Fitting a Minibinder to a Bacterial Nucleotidyltransferase

The surface covered by the binder centered on one helix of a putative bacterial nucleotidyltransferase, together with a neighboring loop and strand. It offered aromatic and aliphatic side chains bordered by charged ones. All structures and binding outcomes here were computed predictions, and none was measured in an assay.

The target sequence was: MLKSREQILGLIEQNRDTLKKFGVRRLGLFGSSARGEATSNSDLDFVVDLAEKSFDAYMDLKAYLEDLFGCRVDLVLADTIKPRLRPIIQRETVYASGL

The 94-residue starting binder was: QNRRLTMEMTLLLSKAFIRYFDQFPDKSNEAVSAIQEAIKKNKGKKRIRLDVTVESEETLRQFLRIARHARRQNERDPGEEDVYEVIVRVRLKQ

Folding the sequences together gives this model.
């Protein structure tokens, strides 16, 4: 069964202490899951504000989220979003609470 | 004395995985840098041999972590078409 946007955000919020240990300052859901257009094969798209921007920190967080949700995760660093795309992504992004 | 530690591994790296390296031009990750340079030097080849001598176990561990991350991504997206096979031989300098 597909998880709703609220279910996805709720699971993130339940695991906020672990996410803080990964250095997550903010985590937002965007893309088809945020718009309510996801299918059972859809990736989850997250934008993240990460305290340490290293390859290992990024890949470790991506792997953690993939294990948590049981599907592929596209993880986008907020600082790397091209200016042209930023309004589009920001408009649909819903941020988890408590981070 | 001539004692050397050598490890060989095969990395199956998709283009999507390699693009993650571009977000992190971090000189402190020597393994990422070495792989990027090998792919650039061998443009057009899908099977690449990379022989490196490293001065620290940390760099060897960097290669192992990359291998682990790549394997995980390939398991989650087995339909990825443009996969590079990078055969890495790492020699740890005494």
């Amino acid at each position: 069964m597909l998880k709703s946007r609220e279910q996805i955000l709720g699971l993130i919020e339940q695991n906020r202490d672990t996410l803080k240990k990964f250095g997550v300052r903010r985590l937002g859901l965007f893309g088809s899951s945020a718009r309510g257009e996801a299918t059972s094969n859809s990736d989850l798209d997250f934008v993240v504000d990460l305290a340490e921007k290293s390859f290992d920190a990024y890949m470790d967080l991506k792997a953690y989220l993939e294990d948590l949700f049981g599907c592929r995760v596209d993880l986008v660093l907020a600082d790397t979003i091209k200016p042209r795309l930023r309004p589009i992504i920001q408009r649909e992004t819903v941020y988890a609470s408590g981070l | 004395q001539n004692r050397r530690l050598t490890m060989e591994m095969t990395l199956l790296l998709s283009k999507a995985f390699i693009r993650y390296f571009d977000q992190f031009p971090d000189k402190s990750n020597e393994a990422v840098s070495a792989i990027q340079e090998a792919i650039k030097k061998n443009k057009g080849k899908k099977r690449i041999r990379l022989d490196v001598t490293v001065e620290s176990e940390e760099t060897l561990r960097q290669f192992l972590r990359i291998a682990r991350h790549a394997r995980r991504q390939n398991e989650r997206d087995p339909g990825e078409e443009d996969v590079y096979e990078v055969i890495v031989r790492v020699r740890l300098k005494q």

Each candidate was made from the best design so far, called the incumbent, and compared with it. Mutations were always in the binder.

The first candidate changed serine 33 to aspartate and arginine 65 to aspartate. Ser33 had no steady contact, while Arg65 formed a salt bridge with target Asp56. The pair left the predicted hold on the target looser and was discarded. No reliable pose emerged. An acid facing Asp56 would plausibly be repelled, although neither mutation was tested alone.

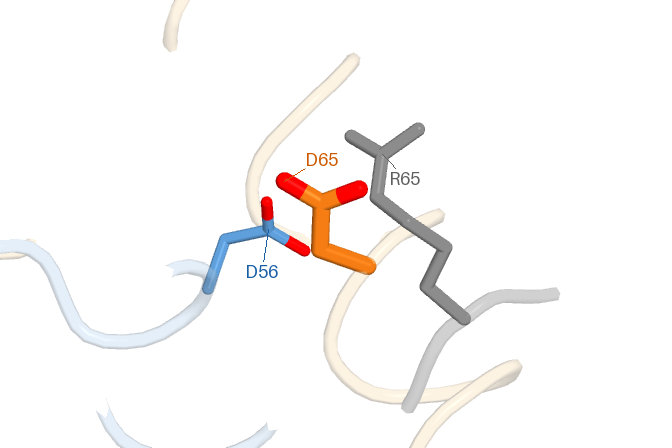
Arginine 65 to aspartate beside target Asp56, with the old side chain gray, the new one orange and target residues blue. Only one of the repeated predictions is pictured each time, with dashes for its possible hydrogen bonds; the text goes by what most predictions agree on, which may be fewer bonds.

The next candidate combined phenylalanine 24 to threonine with arginine 72 to lysine. Phe24, in a loop, lay against target Lys53, Ser54, Phe55, Tyr58 and Leu77; binder Arg72 touched target Ala63 and paired with Asp67. Per the model, binding moved downward, so the incumbent stayed. The pose shifted, and neither replacement kept a steady contact. Threonine probably could not fill the ring's place, but the shorter lysine may also have contributed.

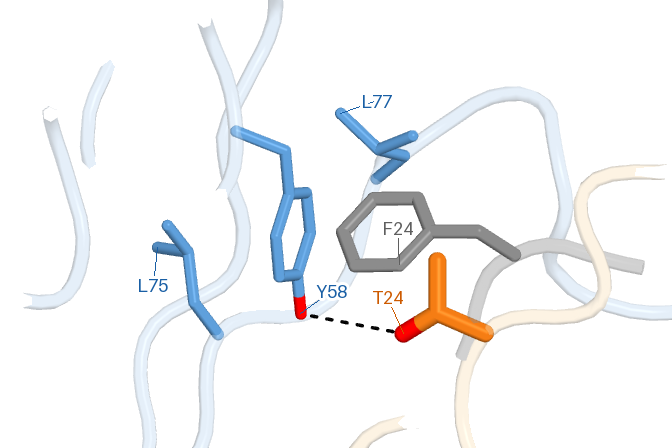
Phenylalanine 24 to threonine near target Tyr58, Leu75 and Leu77, with the old binder laid onto the new pose.

Phenylalanine 24 to asparagine was then tried with arginine 76 to glutamate. Phe24 occupied the site just described, and Arg76, on the third helix, formed salt bridges with target Glu66 and Asp67. In this binder, the pair sharply reduced predicted binding and was rejected. The binder could not be placed with confidence. Lost aromatic packing and a new acid facing the target's acids were both plausible causes.

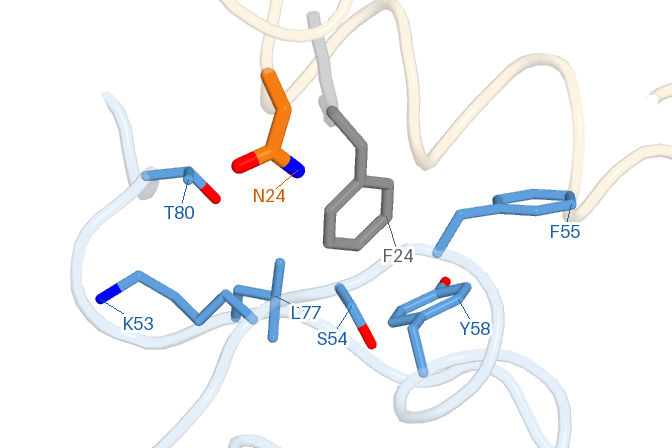
Phenylalanine 24 to asparagine among target Lys53, Ser54, Phe55, Tyr58, Leu77 and Thr80.

Histidine 69 to asparagine replaced a third-helix residue that rested on target Met59 and Asp60. Computed affinity turned out lower, and the histidine was retained. With no dependable pose to inspect, it could only be inferred that the small amide covered this surface less well than the flat ring.

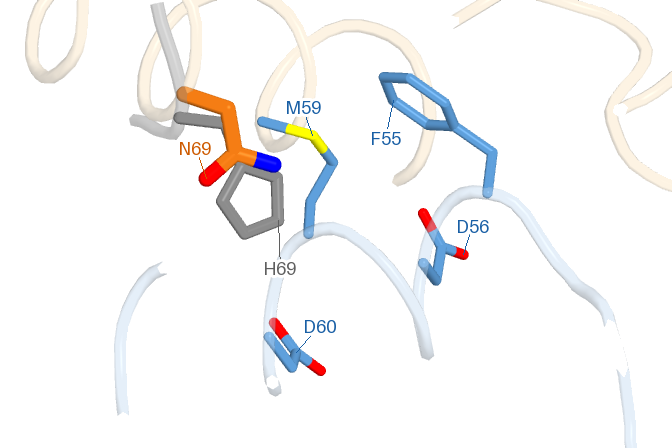
Histidine 69 to asparagine near target Phe55, Asp56, Met59 and Asp60.

Phenylalanine 21 to methionine altered a first-helix residue lying against target Phe55. The mutation seemed highly favorable to predicted binding, and this candidate became the incumbent. Met21 still touched Phe55. Binder Gln23 now reached target Leu77, while His69 left target Asp60 to pack on Phe55 and hydrogen-bond with Asp56. Binder Arg76 lost a hydrogen bond to the backbone of target Glu66. A flexible side chain may have let the binder settle around Phe55 better than a rigid ring had.

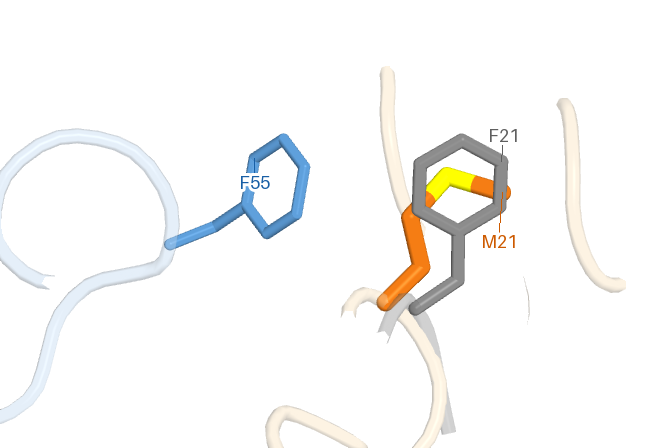
Phenylalanine 21 to methionine beside target Phe55.

Tyrosine 20 to leucine changed the adjacent residue, which lay across target Tyr58, Met59 and Lys62. It left the modelled hold looser than the incumbent's and was dropped. Leu20 touched target Phe55, Tyr58 and Met59 but not Lys62. New hydrogen bonds appeared elsewhere, yet the contacts recently gained by binder Gln23 and His69 vanished. Tyrosine's longer reach probably helped maintain that arrangement.

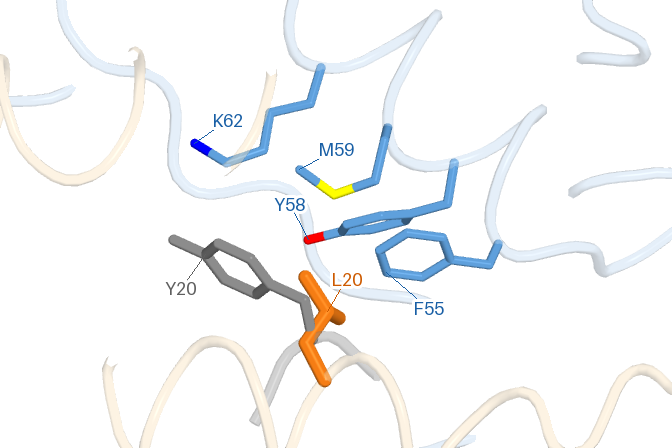
Tyrosine 20 to leucine near target Phe55, Tyr58, Met59 and Lys62.

Valine 52 to alanine trimmed a strand residue with no steady target contact. Per the model, binding moved neither up nor down to any clear degree, and the incumbent stood. Ala52 also stayed clear of the target. A new salt bridge between binder Arg68 and target Asp60 brought no evident benefit.

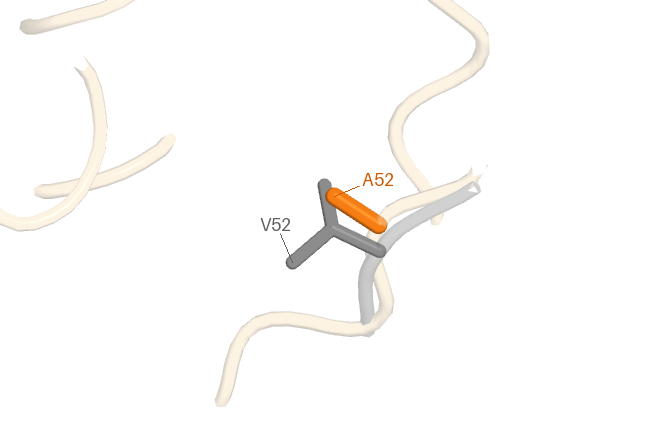
Valine 52 to alanine, with no target residue close enough to draw.

Phenylalanine 24 to asparagine returned, now with arginine 72 to tryptophan. The ring had sat beside target Phe55 and Tyr58, and the arginine had faced the target helix near Ala63. Together the mutations greatly reduced predicted binding and were discarded. No trustworthy pose was found. Every candidate lacking Phe24 had fared worse, suggesting that the ring mattered, although each had also lost an interface arginine.

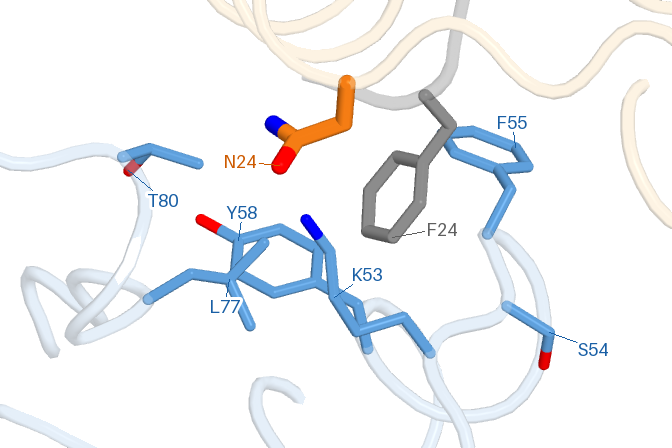
Phenylalanine 24 to asparagine near target Phe55, Tyr58 and Leu77, with the variant laid onto the earlier design's pose.

Aspartate 77 to histidine replaced a loop residue that formed a salt bridge with target Arg72. Predicted affinity turned out higher, and the mutation was carried forward. His77 packed against that arginine and hydrogen-bonded to target Glu66. Binder Tyr20 gained a hydrogen bond to target Arg72, and Gln23 one to the backbone of target Leu77, although binder Arg19 now lay near the like-charged Arg72. Histidine probably suited this mixed-charge spot because it could engage both the acid and the base.

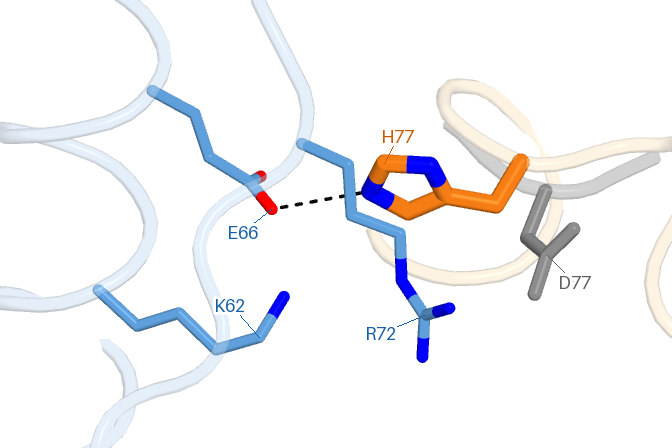
Aspartate 77 to histidine near target Lys62, Glu66 and Arg72.

Glutamate 81 to proline changed a loop residue that had no lasting contact with the target. It seemed largely inconsequential for predicted binding and was not adopted. Pro81 made no steady contact either, and the loop apparently tolerated its rigidity.

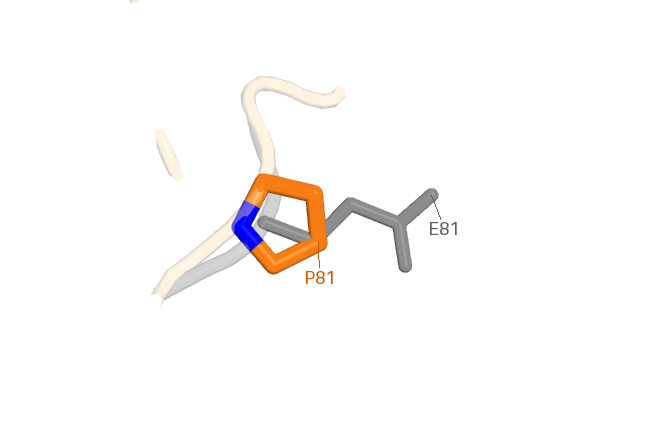
Glutamate 81 to proline, with no target residue within drawing range.

Alanine 16 to aspartate altered a first-helix residue that only grazed target Arg72. It left the predicted hold about as it was, so the alanine remained. Asp16 did form a salt bridge with that arginine. Exposed charge pairs often yield little because both partners must shed water, which may have applied here.

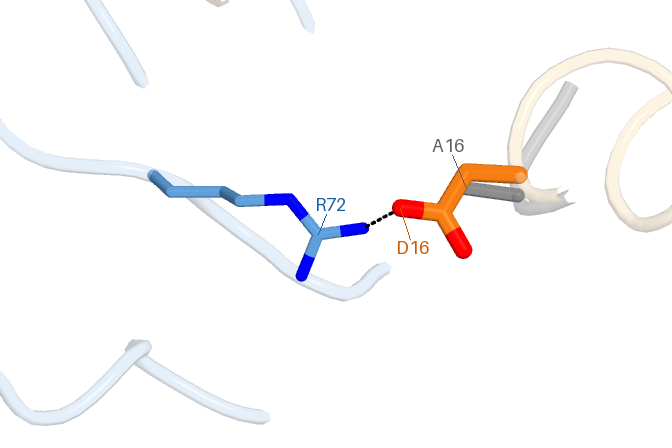
Alanine 16 to aspartate beside target Arg72.

Phenylalanine 17 to valine replaced a first-helix ring that packed against target Phe55 and Met59. Per the model, binding moved downward, and the incumbent was kept. Val17 merely brushed Phe55. Binder His77 gained a hydrogen bond to target Arg72, but Tyr20 lost its own, and Gln23 lost contact with target Tyr58. Valine was probably too short to cover the hydrophobic patch.

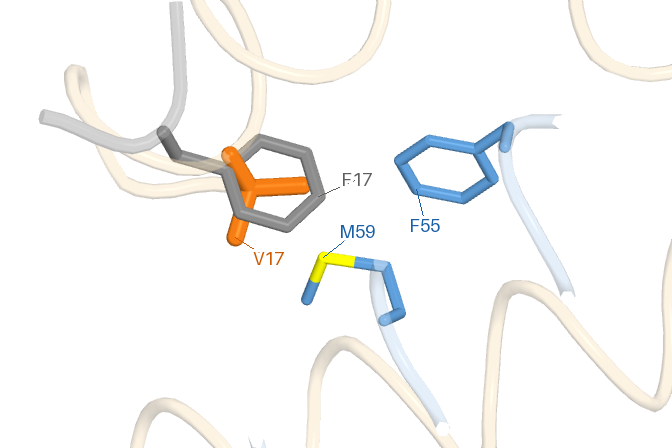
Phenylalanine 17 to valine near target Phe55 and Met59.

Valine 32 to isoleucine was paired with glutamine 73 to glutamate. Val32, on the second helix, touched target Phe55, and Gln73, on the third, hydrogen-bonded to target Lys62. In this binder, the pair boosted predicted binding, and both mutations entered the incumbent. Ile32 kept the Phe55 contact, while Glu73 packed on target Met59 and formed a salt bridge with Lys62, despite lying near the like-charged Glu66. Fuller packing, charge pairing or both could have been responsible.

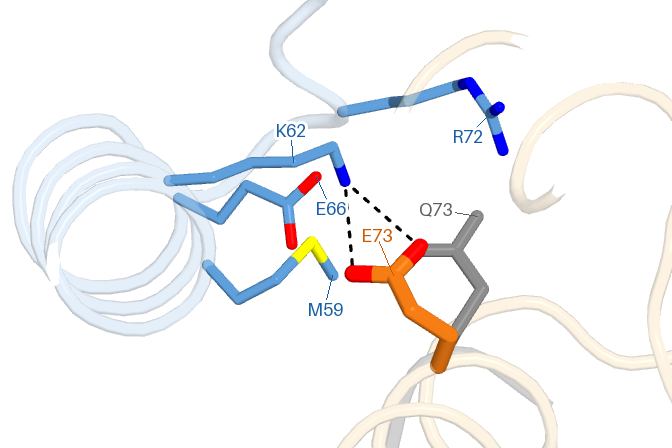
Glutamine 73 to glutamate among target Met59, Lys62, Glu66 and Arg72.

Alanine 16 to aspartate was tried again in this new incumbent, where the alanine still scarcely met target Arg72. Expected affinity turned out essentially unchanged, and the mutation was left out. The same salt bridge formed, again without apparent benefit.

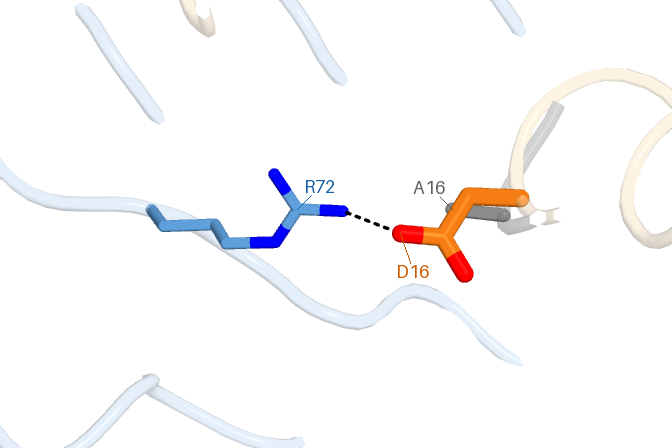
Alanine 16 to aspartate in the updated binder, beside target Arg72.

Another candidate joined arginine 19 to leucine with arginine 76 to glutamine. Arg19 sat near the like-charged target Arg72; Arg76 paired with target Glu66 and Asp67 and hydrogen-bonded to the backbone of Ala63. The combination seemed unfavorable to predicted binding and was rejected. Leu19 made no steady contact, Gln76 hardly reached the acids, and binder Gln23 lost hydrogen bonds to target Leu77 and Thr80. Losing the salt bridges may have outweighed any relief from repulsion, though the mutations were not separated.

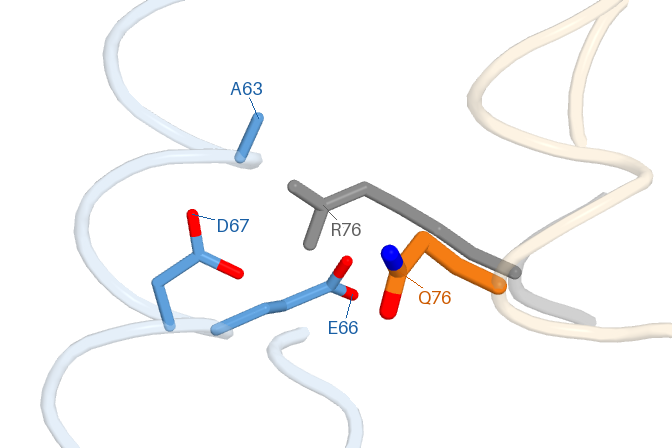
Arginine 76 to glutamine near target Ala63, Glu66 and Asp67.

Isoleucine 18 to valine shortened a first-helix residue with no steady target contact. The modelled hold stayed much as it was, and so did the incumbent. Val18 also lay off the interface, where a missing methyl group presumably mattered little.

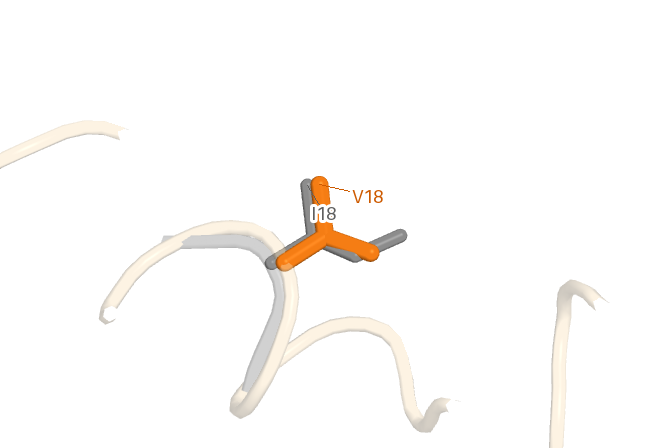
Isoleucine 18 to valine, with no target residue near enough to show.

Alanine 34 to leucine accompanied arginine 61 to glutamate, on the second and third helices, where neither residue engaged the target. Per the model, binding scarcely moved, and neither mutation was kept. The added bulk and reversed charge also made no steady contact, which probably explained the result.

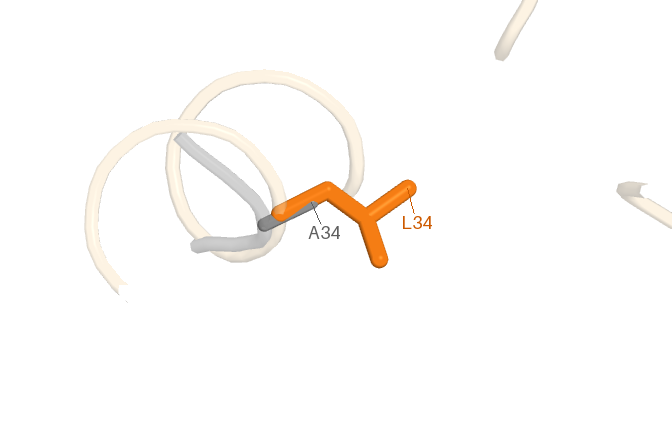
Alanine 34 to leucine, with no target residue close enough to draw.

Leucine 64 to glutamate changed a third-helix residue without a stable target contact. In this binder, it did not appreciably alter predicted binding and was set aside. Glu64 likewise found no partner on the target.

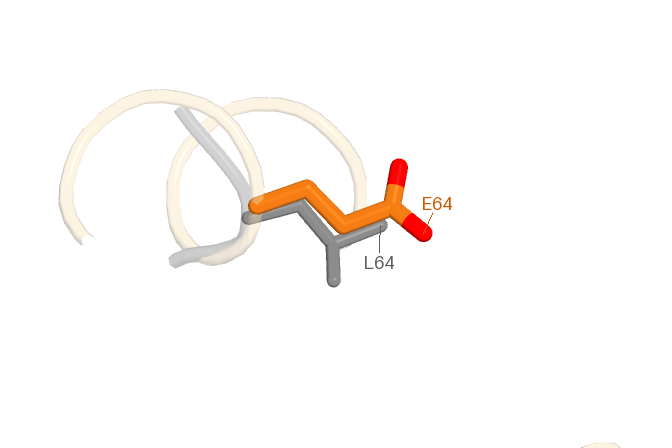
Leucine 64 to glutamate, with no target residue within drawing range.

The best design overall carried phenylalanine 21 to methionine, valine 32 to isoleucine, glutamine 73 to glutamate and aspartate 77 to histidine. It was predicted to bind far better than the starting binder, with a confidently modelled interface.

Its sequence was: QNRRLTMEMTLLLSKAFIRYMDQFPDKSNEAISAIQEAIKKNKGKKRIRLDVTVESEETLRQFLRIARHARRENERHPGEEDVYEVIVRVRLKQ

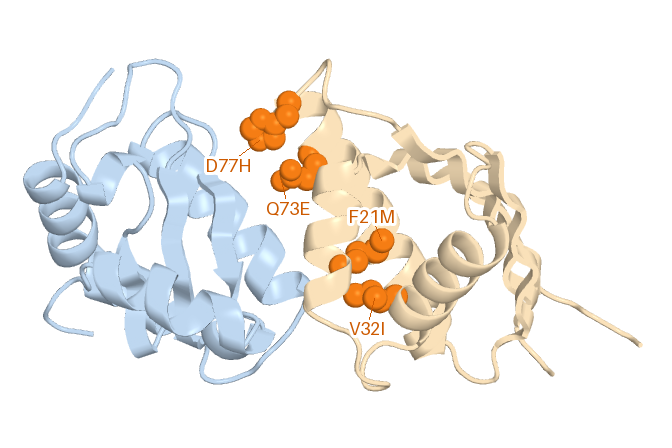
The final complex, with the target pale blue, the binder pale orange and side chains that differ from the start as orange spheres.

The predictions favored a binder that enclosed target Phe55, Tyr58 and Met59 with large side chains: aromatic rings at binder positions 17, 20 and 24, a flexible methionine at 21 and histidine at 69, with Ile32 and Ile66 completing the cover of Phe55. At the edge, binder Gln23 supplied hydrogen bonds to target Tyr58, Thr80 and the backbone of Leu77.

Around this center, the predictions favored complementary polar groups. Binder Arg65, Arg72 and Arg76 met target Asp56, Asp60 and the Glu66 and Asp67 pair, respectively, and binder Glu73 met target Lys62, although these positions were only tested in paired mutations. Histidine was preferred to aspartate at binder position 77, where it touched both target Glu66 and Arg72. The changes to avoid were shrinking the rings at 17, 20 and 69, probably also at 24, and, less certainly, replacing the arginines that faced the target's acids. An extra salt bridge from position 16 and mutations away from the interface offered no predicted gain.